# Fitting a minibinder to a PRTase associated wHTH domain-containing protein

The surface our minibinder covers runs across several helices, a small patch of strands and neighboring loops, mixing hydrophobic side chains with charged ones. It belongs to a PRTase associated wHTH domain-containing protein from an Actinomycetes bacterium.

Target: MSAPSRLQALQLIAFGRHTSAAALAQATDWPEAQATDLLAELAGEGLLDESGRITDAGRAAVTGLLTAERAQTDLAALGALYERFQRTNDKLKHVVTAWQLREGEGDELIPNDHSDPDYDDEVRERLARLDASFGPVLDEMIELVPRWDVHRHRFDTALAQIDGGDDRYIASPLLDSYHTVWFELHEELMQVQAIDRLAEETHA

Starting binder, 84 residues: MKRKKFKDEEEFVDKVVRIFVKFPKDKRDKKVFIIILKRFLKEIIESFSNGNGNGDPDDLEPALKYVLGWFEDIYEVVQKRKKR

Structure prediction before any mutation:
């Protein structure tokens, strides 16, 4: 397990969360004392404001840190992993869609009202199988970019919440749901490779 | 004063829904997406209200990014399904 990363802390904060040391430690599995020291250091450098939000100086620091990281990363290897990520990404889109929409009469898509527990169990099982199949890809990504080990913890936490009965952790954008963590990992994959999300989507 | 830019949950939800009404071509698909989008937007507004009742607009922009990404993912799947 890597020491807490300054870049990863700034990224988690920049993605739109106010992060206390306790909340950051719980999300990442970092030792709380180390998360506390890191946040104080970042704030002392002017990278976080009084509310714990990223400042303009913090955003500039992220840009510089990403540039330095990219220069030291095996981008060909990362690109190959990104192609494998993209195949799993297609499966996740179908899981998220199946959670929101299901077939009605005549193969019409209707909102999933969650009245069919066997259907919902099947969707949850599809997510669990997706996560299991993605694990080796994520392990290789972490070998290239060690700071991404926090995302393993975040995916596991979302799955534990779902298993405990909180299905909001499948896809809710207001939580560290499986889909939210996936979306953030996808953004970071593109950041390290300097790929514009809009250009990628229009090319597909 | 920049503490509250959206004073009415219903007004905010309606404004964002209007932005996304144009994505789907099929009226049934559009209706389904509006229902789902309203649900997530209400959850966003509820989060602001529960956080001291003083939602910060700067917290909203990141949430909208995830809602749009989520919406686009579902839209893509629905569109590909119709072409089969």
């Amino acid at each position: 397990m890597s020491a807490p990363s300054r870049l990863q802390a700034l990224q988690l904060i920049a993605f739109g969360r106010h992060t206390s040391a306790a909340a950051l430690a719980q999300a990442t599995d970092w030792p709380e004392a180390q998360a506390t020291d890191l946040l104080a250091e970042l704030a002392g450098e002017g990278l976080l404001d009084e509310s714990g939000r990223i400042t303009d100086a913090g955003r500039a620091a992220v840009t510089g840190l990403l540039t330095a990281e990219r220069a030291q990363t095996d981008l060909a290897a990362l690109g190959a992993l990104y192609e494998r990520f993209q195949r799993t990404n297609d499966k996740l889109k179908h899981v998220v869609t199946a959670w929101q929409l299901r077939e009605g009469e005549g193969d019409e898509l209707i909102p999933n009202d969650h009245s069919d527990p066997d259907y919902d169990d099947e969707v949850r099982e599809r997510l669990a199988r997706l996560d299991a199949s993605f694990g080796p890809v994520l392990d290789e990504m972490i070998e290239l970019v060690p700071r991404w080990d926090v995302h393993r913890h975040r995916f596991d936490t979302a799955l534990a919440q779902i298993d405990g009965g909180d299905d909001r952790y499948i896809a809710s954008p207001l939580l560290d749901s499986y889909h939210t963590v996936w979306f953030e990992l996808h953004e970071e994959l593109m950041q390290v490779q300097a790929i514009d999300r809009l250009a990628e989507e229009t090319h597909a | 004063m920049k503490r509250k830019k959206f004073k009415d949950e219903e007004e905010f939800v309606d404004k964002v829904v209007r932005i996304f009404v144009k994505f789907p071509k099929d009226k049934r698909d559009k209706k389904v997406f509006i229902i789902i989008l309203k649900r997530f937007l209400k959850e966003i507004i509820e989060s602001f209200s529960n956080g001291n009742g003083n939602g910060d607009p700067d917290d909203l922009e990141p949430a909208l990014k995830y809602v749009l990404g989520w919406f686009e993912d579902i839209y893509e799947v629905v569109q590909k399904r119709k072409k089969r």

All structures here are predicted, and every binding outcome is computed from them rather than measured. Each variant mutates the running best binder and is compared with it.

## Phe40→Leu/Ser47→His

Q: Would Phe40→Leu/Ser47→His likely compromise the binder's hold?

A: Unlikely; the hold is predicted to tighten. On binder helix 2, Phe40 and Ser47 only graze target Pro173 and Leu174, respectively, whereas Leu40 and His47 settle against them. Binder Glu43 also gains a hydrogen bond to target Ser172. A closer fit to this largely hydrophobic loop plausibly helps, and both mutations carry forward.

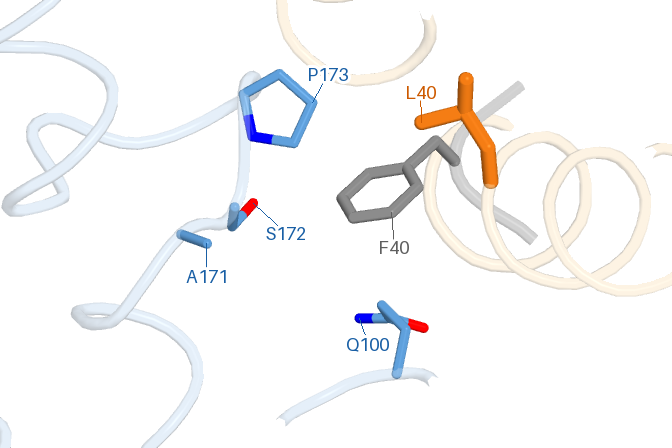
Phe40→Leu, with the old side chain gray, the new one orange, and target Gln100, Ala171, Ser172 and Pro173 blue. Dashes in these pictures mark polar contacts in a single prediction; the discussion ignores those that don't recur across predictions.

## Asp59→Glu/Trp70→Ile/Arg81→Val

Q: Does Asp59→Glu/Trp70→Ile/Arg81→Val affect binding?

A: It seems to: predicted binding improves. On binder helix 3, Ile70 still touches target Ala171 and His179 but gives up tryptophan's hydrogen bond and wider reach. Glu59 and Val81 lose their predecessors' salt bridges to target Arg53 and Glu103. These losses do not explain the gain, but all three mutations are kept.

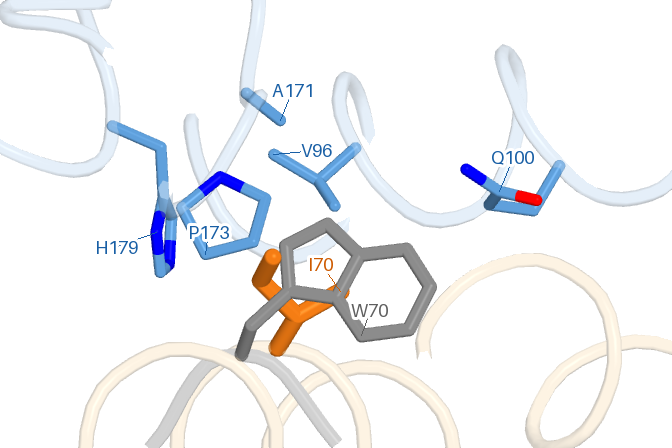
Trp70→Ile among target Val96, Gln100, Ala171, Pro173 and His179.

## Tyr66→Lys/Ile74→Arg

Q: Should Tyr66→Lys/Ile74→Arg be considered a downgrade from the running best?

A: Yes, a large predicted downgrade, so it is dropped. Binder Tyr66 lies against target Pro173, Thr180 and Phe183 and hydrogen-bonds to Glu184, while binder Ile74 meets target Thr97 and Gln100. The variant cannot be placed reliably. Burying a charge at position 74 may be costly, though this pair cannot separate the causes.

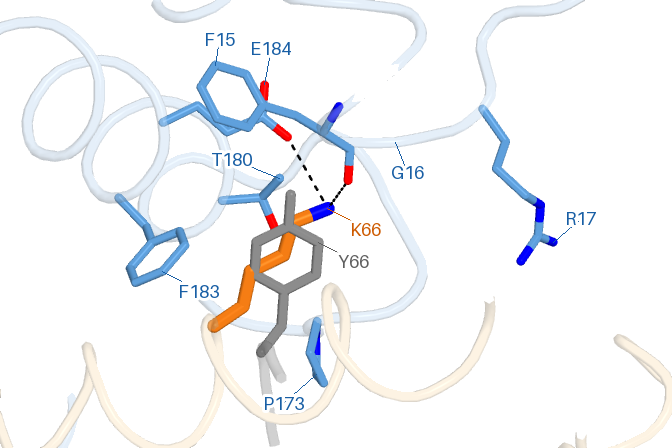
Tyr66→Lys near target Pro173, Thr180, Phe183 and Glu184.

## Arg39→Ile/Glu43→Leu

Q: True or false: Arg39→Ile/Glu43→Leu would cost some binding.

A: True, predicted binding falls, and neither is kept. Binder Arg39 and Glu43 hydrogen-bond to the target's Asn112 backbone and Ser172. Their nonpolar replacements cannot, and instead lean on target Gln100 and Pro173. Elsewhere, helix 2 loses some packing against target Leu101 and Leu174, suggesting that it sits less snugly.

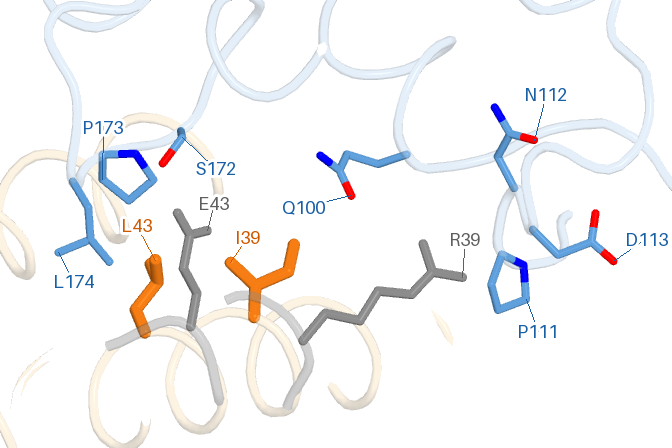
Arg39→Ile/Glu43→Leu beside target Gln100, Asn112, Ser172, Pro173 and Leu174.

## Glu43→Trp/Asp56→Ile/Ile74→Arg

Q: What is the expected affinity change for Glu43→Trp/Asp56→Ile/Ile74→Arg?

A: A large predicted decrease, so the running best stands. Beforehand, binder Glu43 meets target Ser172 and Leu174, and binder Asp56 skims target Arg53. Afterward, there is no trustworthy arrangement to inspect. Arg74 is shared with the earlier steep drop, which suggests, without proving, that arginine fits poorly against target Thr97 and Gln100.

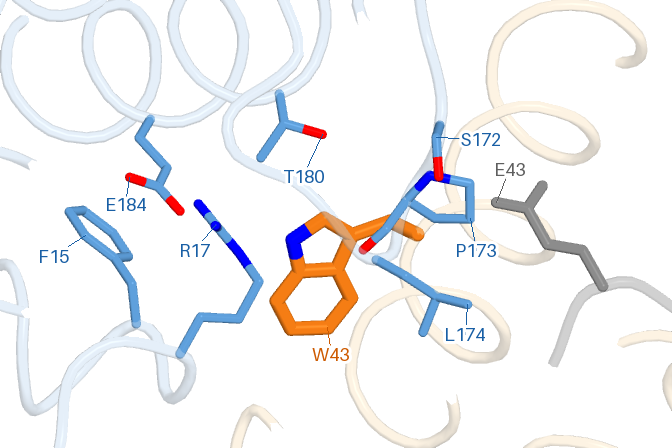
Glu43→Trp laid onto the earlier design's pose, near target Ser172, Pro173 and Leu174.

## Pro62→Gln/Tyr66→Leu/Val81→Arg

Q: Would Pro62→Gln/Tyr66→Leu/Val81→Arg likely loosen the binder's grip?

A: Unlikely; the modelled grip tightens. Binder Leu66 preserves tyrosine's packing on target Pro173, Thr180 and Phe183 but loses its hydrogen bond to Glu184. Binder Gln62 now supplies such a bond while touching target Phe15, as proline does. The restored Arg81 reaches what valine cannot: the target's Glu103 for a salt bridge, the Asp107 backbone and Leu109. Any of these may contribute, and all carry forward.

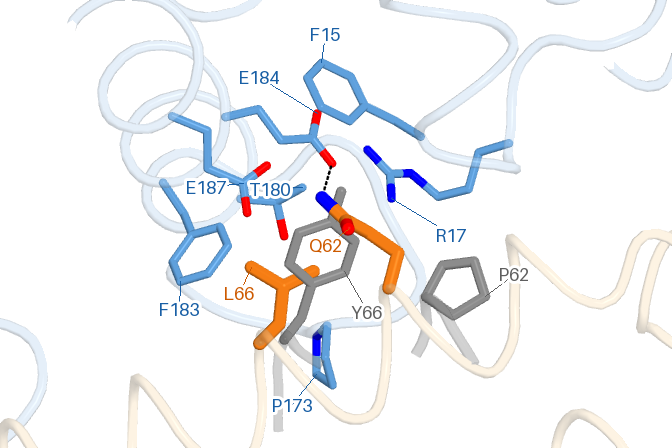
Pro62→Gln/Tyr66→Leu facing target Phe15, Pro173, Thr180, Phe183 and Glu184.

## Glu43→Arg/Val67→Gln/Asp73→Ile

Q: Does Glu43→Arg/Val67→Gln/Asp73→Ile alter binding?

A: It doesn't appear to in the prediction, so none is adopted. Binder Arg43 loses the hydrogen bond to target Ser172, and Gln67 keeps valine's contact with target Pro173. Binder Ile73 stays on target Lys93 and adds Val96. The extra hydrophobic packing may offset the lost bond.

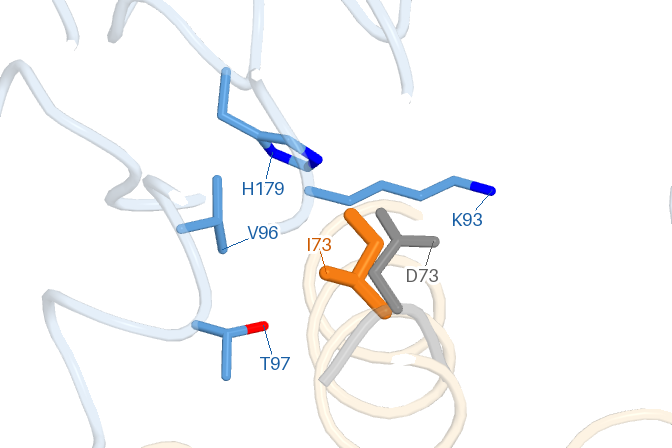
Asp73→Ile beside target Lys93, Val96, Thr97 and His179.

## Arg18→Asp/Ile70→Asn/Ile74→Met

Q: Is Arg18→Asp/Ile70→Asn/Ile74→Met a step down?

A: No, it is predicted to be a lateral move, and is set aside. Binder position 18 has no lasting target contact either way. Asn70 trades packing on target His179 for a hydrogen bond to target Gln100, while Met74 moves from target Thr97 and Gln100 to Leu101. These exchanges may roughly cancel.

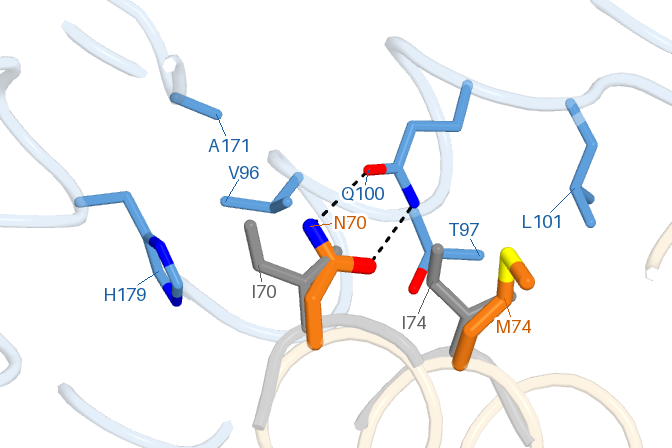
Ile70→Asn/Ile74→Met near target Thr97, Gln100, Leu101 and His179.

## Leu40→Phe/Asp58→Asn/Leu66→Lys

Q: True or false: Leu40→Phe/Asp58→Asn/Leu66→Lys would sacrifice binding.

A: False; predicted binding is retained, leaving the running best unchanged. Binder Phe40 adds packing on target Gln100 and Pro173, and Asn58 swaps a salt bridge with target Arg59 for a hydrogen bond to the target's Ala14 backbone. Binder Lys66 keeps much of leucine's packing and pairs with target Glu184, perhaps offsetting repulsion from target Arg17. Its tolerance here casts further suspicion on Arg74 in Tyr66→Lys/Ile74→Arg.

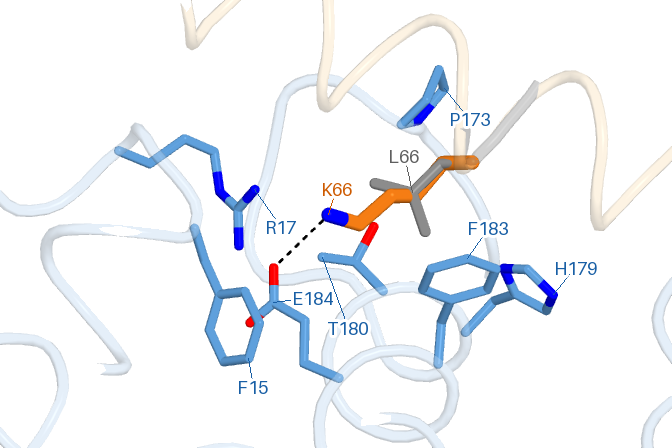
Leu66→Lys among target Arg17, Pro173, Phe183 and Glu184.

## Glu11→Asn/Asn54→His/Val77→Leu

Q: How is affinity expected to change with Glu11→Asn/Asn54→His/Val77→Leu?

A: No change to speak of is predicted, and none carries forward. Binder Leu77 covers target Lys93, His94 and Thr97 just as valine does, so its extra bulk finds no new partner. His54 loses a hydrogen bond to the target's Gly16 backbone, and binder position 11 stays off the interface.

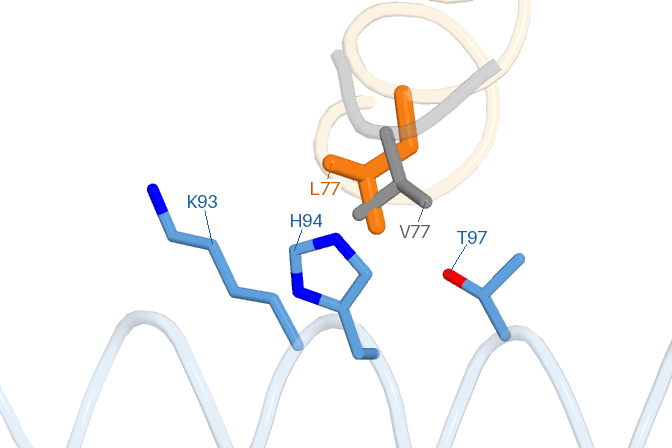
Val77→Leu against target Lys93, His94 and Thr97.

## Arg18→Thr/Glu43→Gln/Gln62→Met

Q: Would Arg18→Thr/Glu43→Gln/Gln62→Met likely weaken the hold?

A: Unlikely; the computed hold stays about the same, and the running best remains. Binder positions 43 and 62 lose their hydrogen bonds to target Ser172 and Glu184. Met62, however, spans target Phe15 and Phe183, and methionine's liking for aromatic rings may compensate. Binder Thr18 makes no stable target contact.

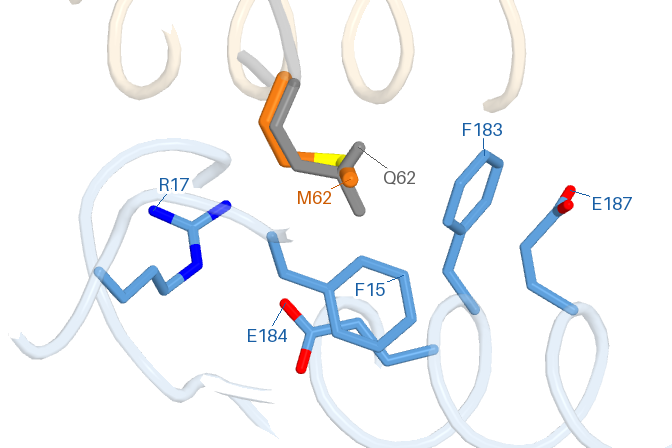
Gln62→Met near target Phe15, Phe183 and Glu184.

## Glu43→Arg/Asp58→Asn/Glu59→Ile

Q: Does Glu43→Arg/Asp58→Asn/Glu59→Ile make a difference to binding?

A: It seems to: predicted binding weakens, and the variant is discarded. Binder Arg43 loses the bond to target Ser172, Asn58 loses the salt bridge to target Arg59, and Ile59 keeps glutamate's contact with target Gly16. The first two also appear in neutral variants, so the cost may come from removing neighboring acids together near the target's arginines.

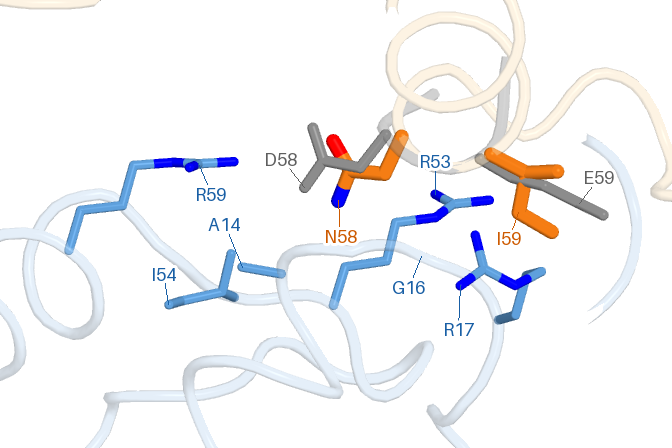
Asp58→Asn/Glu59→Ile beside target Gly16, Arg17, Arg53 and Arg59.

## Glu43→Tyr/Gln62→Leu/Lys65→Arg

Q: Should we count Glu43→Tyr/Gln62→Leu/Lys65→Arg as a downgrade?

A: Yes, a predicted downgrade, so it is not kept. Binder Tyr43 maintains the bond to target Ser172 and covers more of that loop, while Arg65 adds a salt bridge to target Glu187. Binder Leu62 exchanges the bond to target Glu184 for packing on Phe183, much as the tolerated methionine does. The contacts leave this decline unexplained.

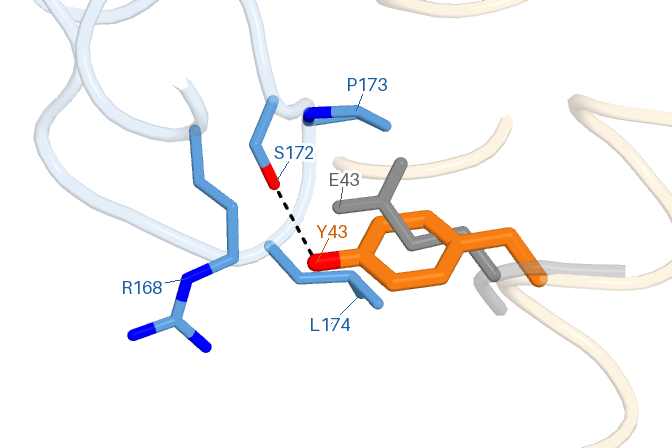
Glu43→Tyr near target Arg168, Ser172, Pro173 and Leu174.

## Lys4→Gln/Glu43→Leu/Gln62→Val

Q: True or false: Lys4→Gln/Glu43→Leu/Gln62→Val would reduce binding.

A: False; modelled binding holds level, and the running best stays. Binder Gln4 removes a positive charge near target Arg59. Leu43 and Val62 give up hydrogen bonds but rest on the target's Pro173–Leu174 and Phe15–Arg17 stretches, respectively. Leu43 being tolerated here hints that Arg39→Ile contributes to the earlier loss.

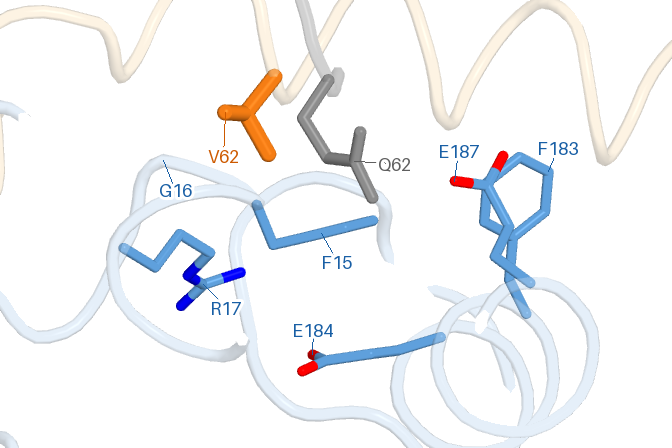
Gln62→Val beside target Phe15, Gly16, Arg17 and Glu184.

## Val32→Leu/Ile74→Met/Lys80→Glu

Q: What affinity change is expected from Val32→Leu/Ile74→Met/Lys80→Glu?

A: A predicted increase, and all three are kept. Binder Leu32 extends valine's contacts with target Leu101 and Pro111 to Leu109 and Ile110. Met74 retains target Thr97 and Gln100 and adds Leu101. Binder Glu80 hydrogen-bonds to target His94, where lysine finds no steady partner. Fuller coverage of the hydrophobic strands plausibly helps, although no mutation is isolated.

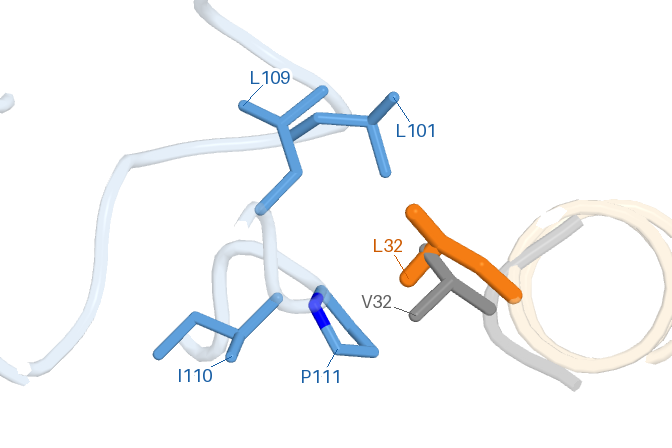
Val32→Leu against target Leu101, Leu109, Ile110 and Pro111.

## What this target wants

The overall best design is Val32→Leu/Phe40→Leu/Ser47→His/Asp59→Glu/Pro62→Gln/Tyr66→Leu/Trp70→Ile/Ile74→Met/Lys80→Glu. Its interface is confidently modelled, and its predicted binding is far better than the starting binder's.

Final sequence: MKRKKFKDEEEFVDKVVRIFVKFPKDKRDKKLFIIILKRLLKEIIEHFSNGNGNGDPDELEQALKLVLGIFEDMYEVVQERKKR

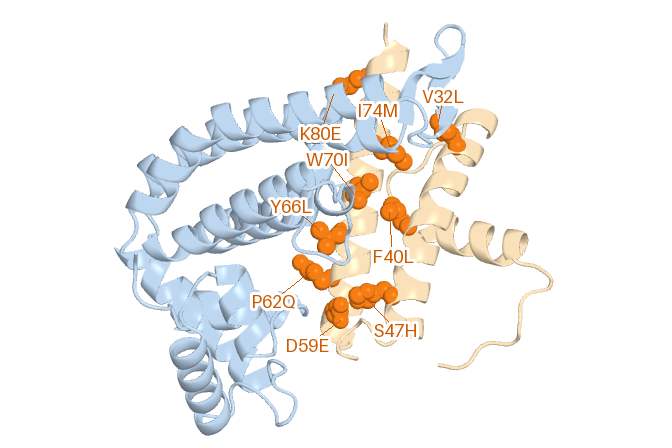
The whole final complex, with the target pale blue, the binder pale orange and side chains that differ from the start as orange spheres.

The predictions favor medium-sized hydrophobic side chains along binder helices 2 and 3: Leu32 on the target's strands, Leu66 on target Pro173 and Phe183, Ile70 on target Val96 and His179, and Met74 on target Thr97, Gln100 and Leu101. Large aromatics appear unnecessary at binder positions 66 and 70.

Around that core, they favor polar partners: binder Arg39 for the target's Asn112 backbone, Asp58 for target Arg59, Gln62 for target Glu184, Glu80 for target His94 and Arg81 for target Glu103. Binder positions 43 and 62 accept several alternatives without a predicted gain.

Because the mutations come in groups, individual blame remains an inference. The predictions argue most strongly against arginine at binder position 74, and more tentatively against isoleucine at 39 or removing both acids at 58 and 59.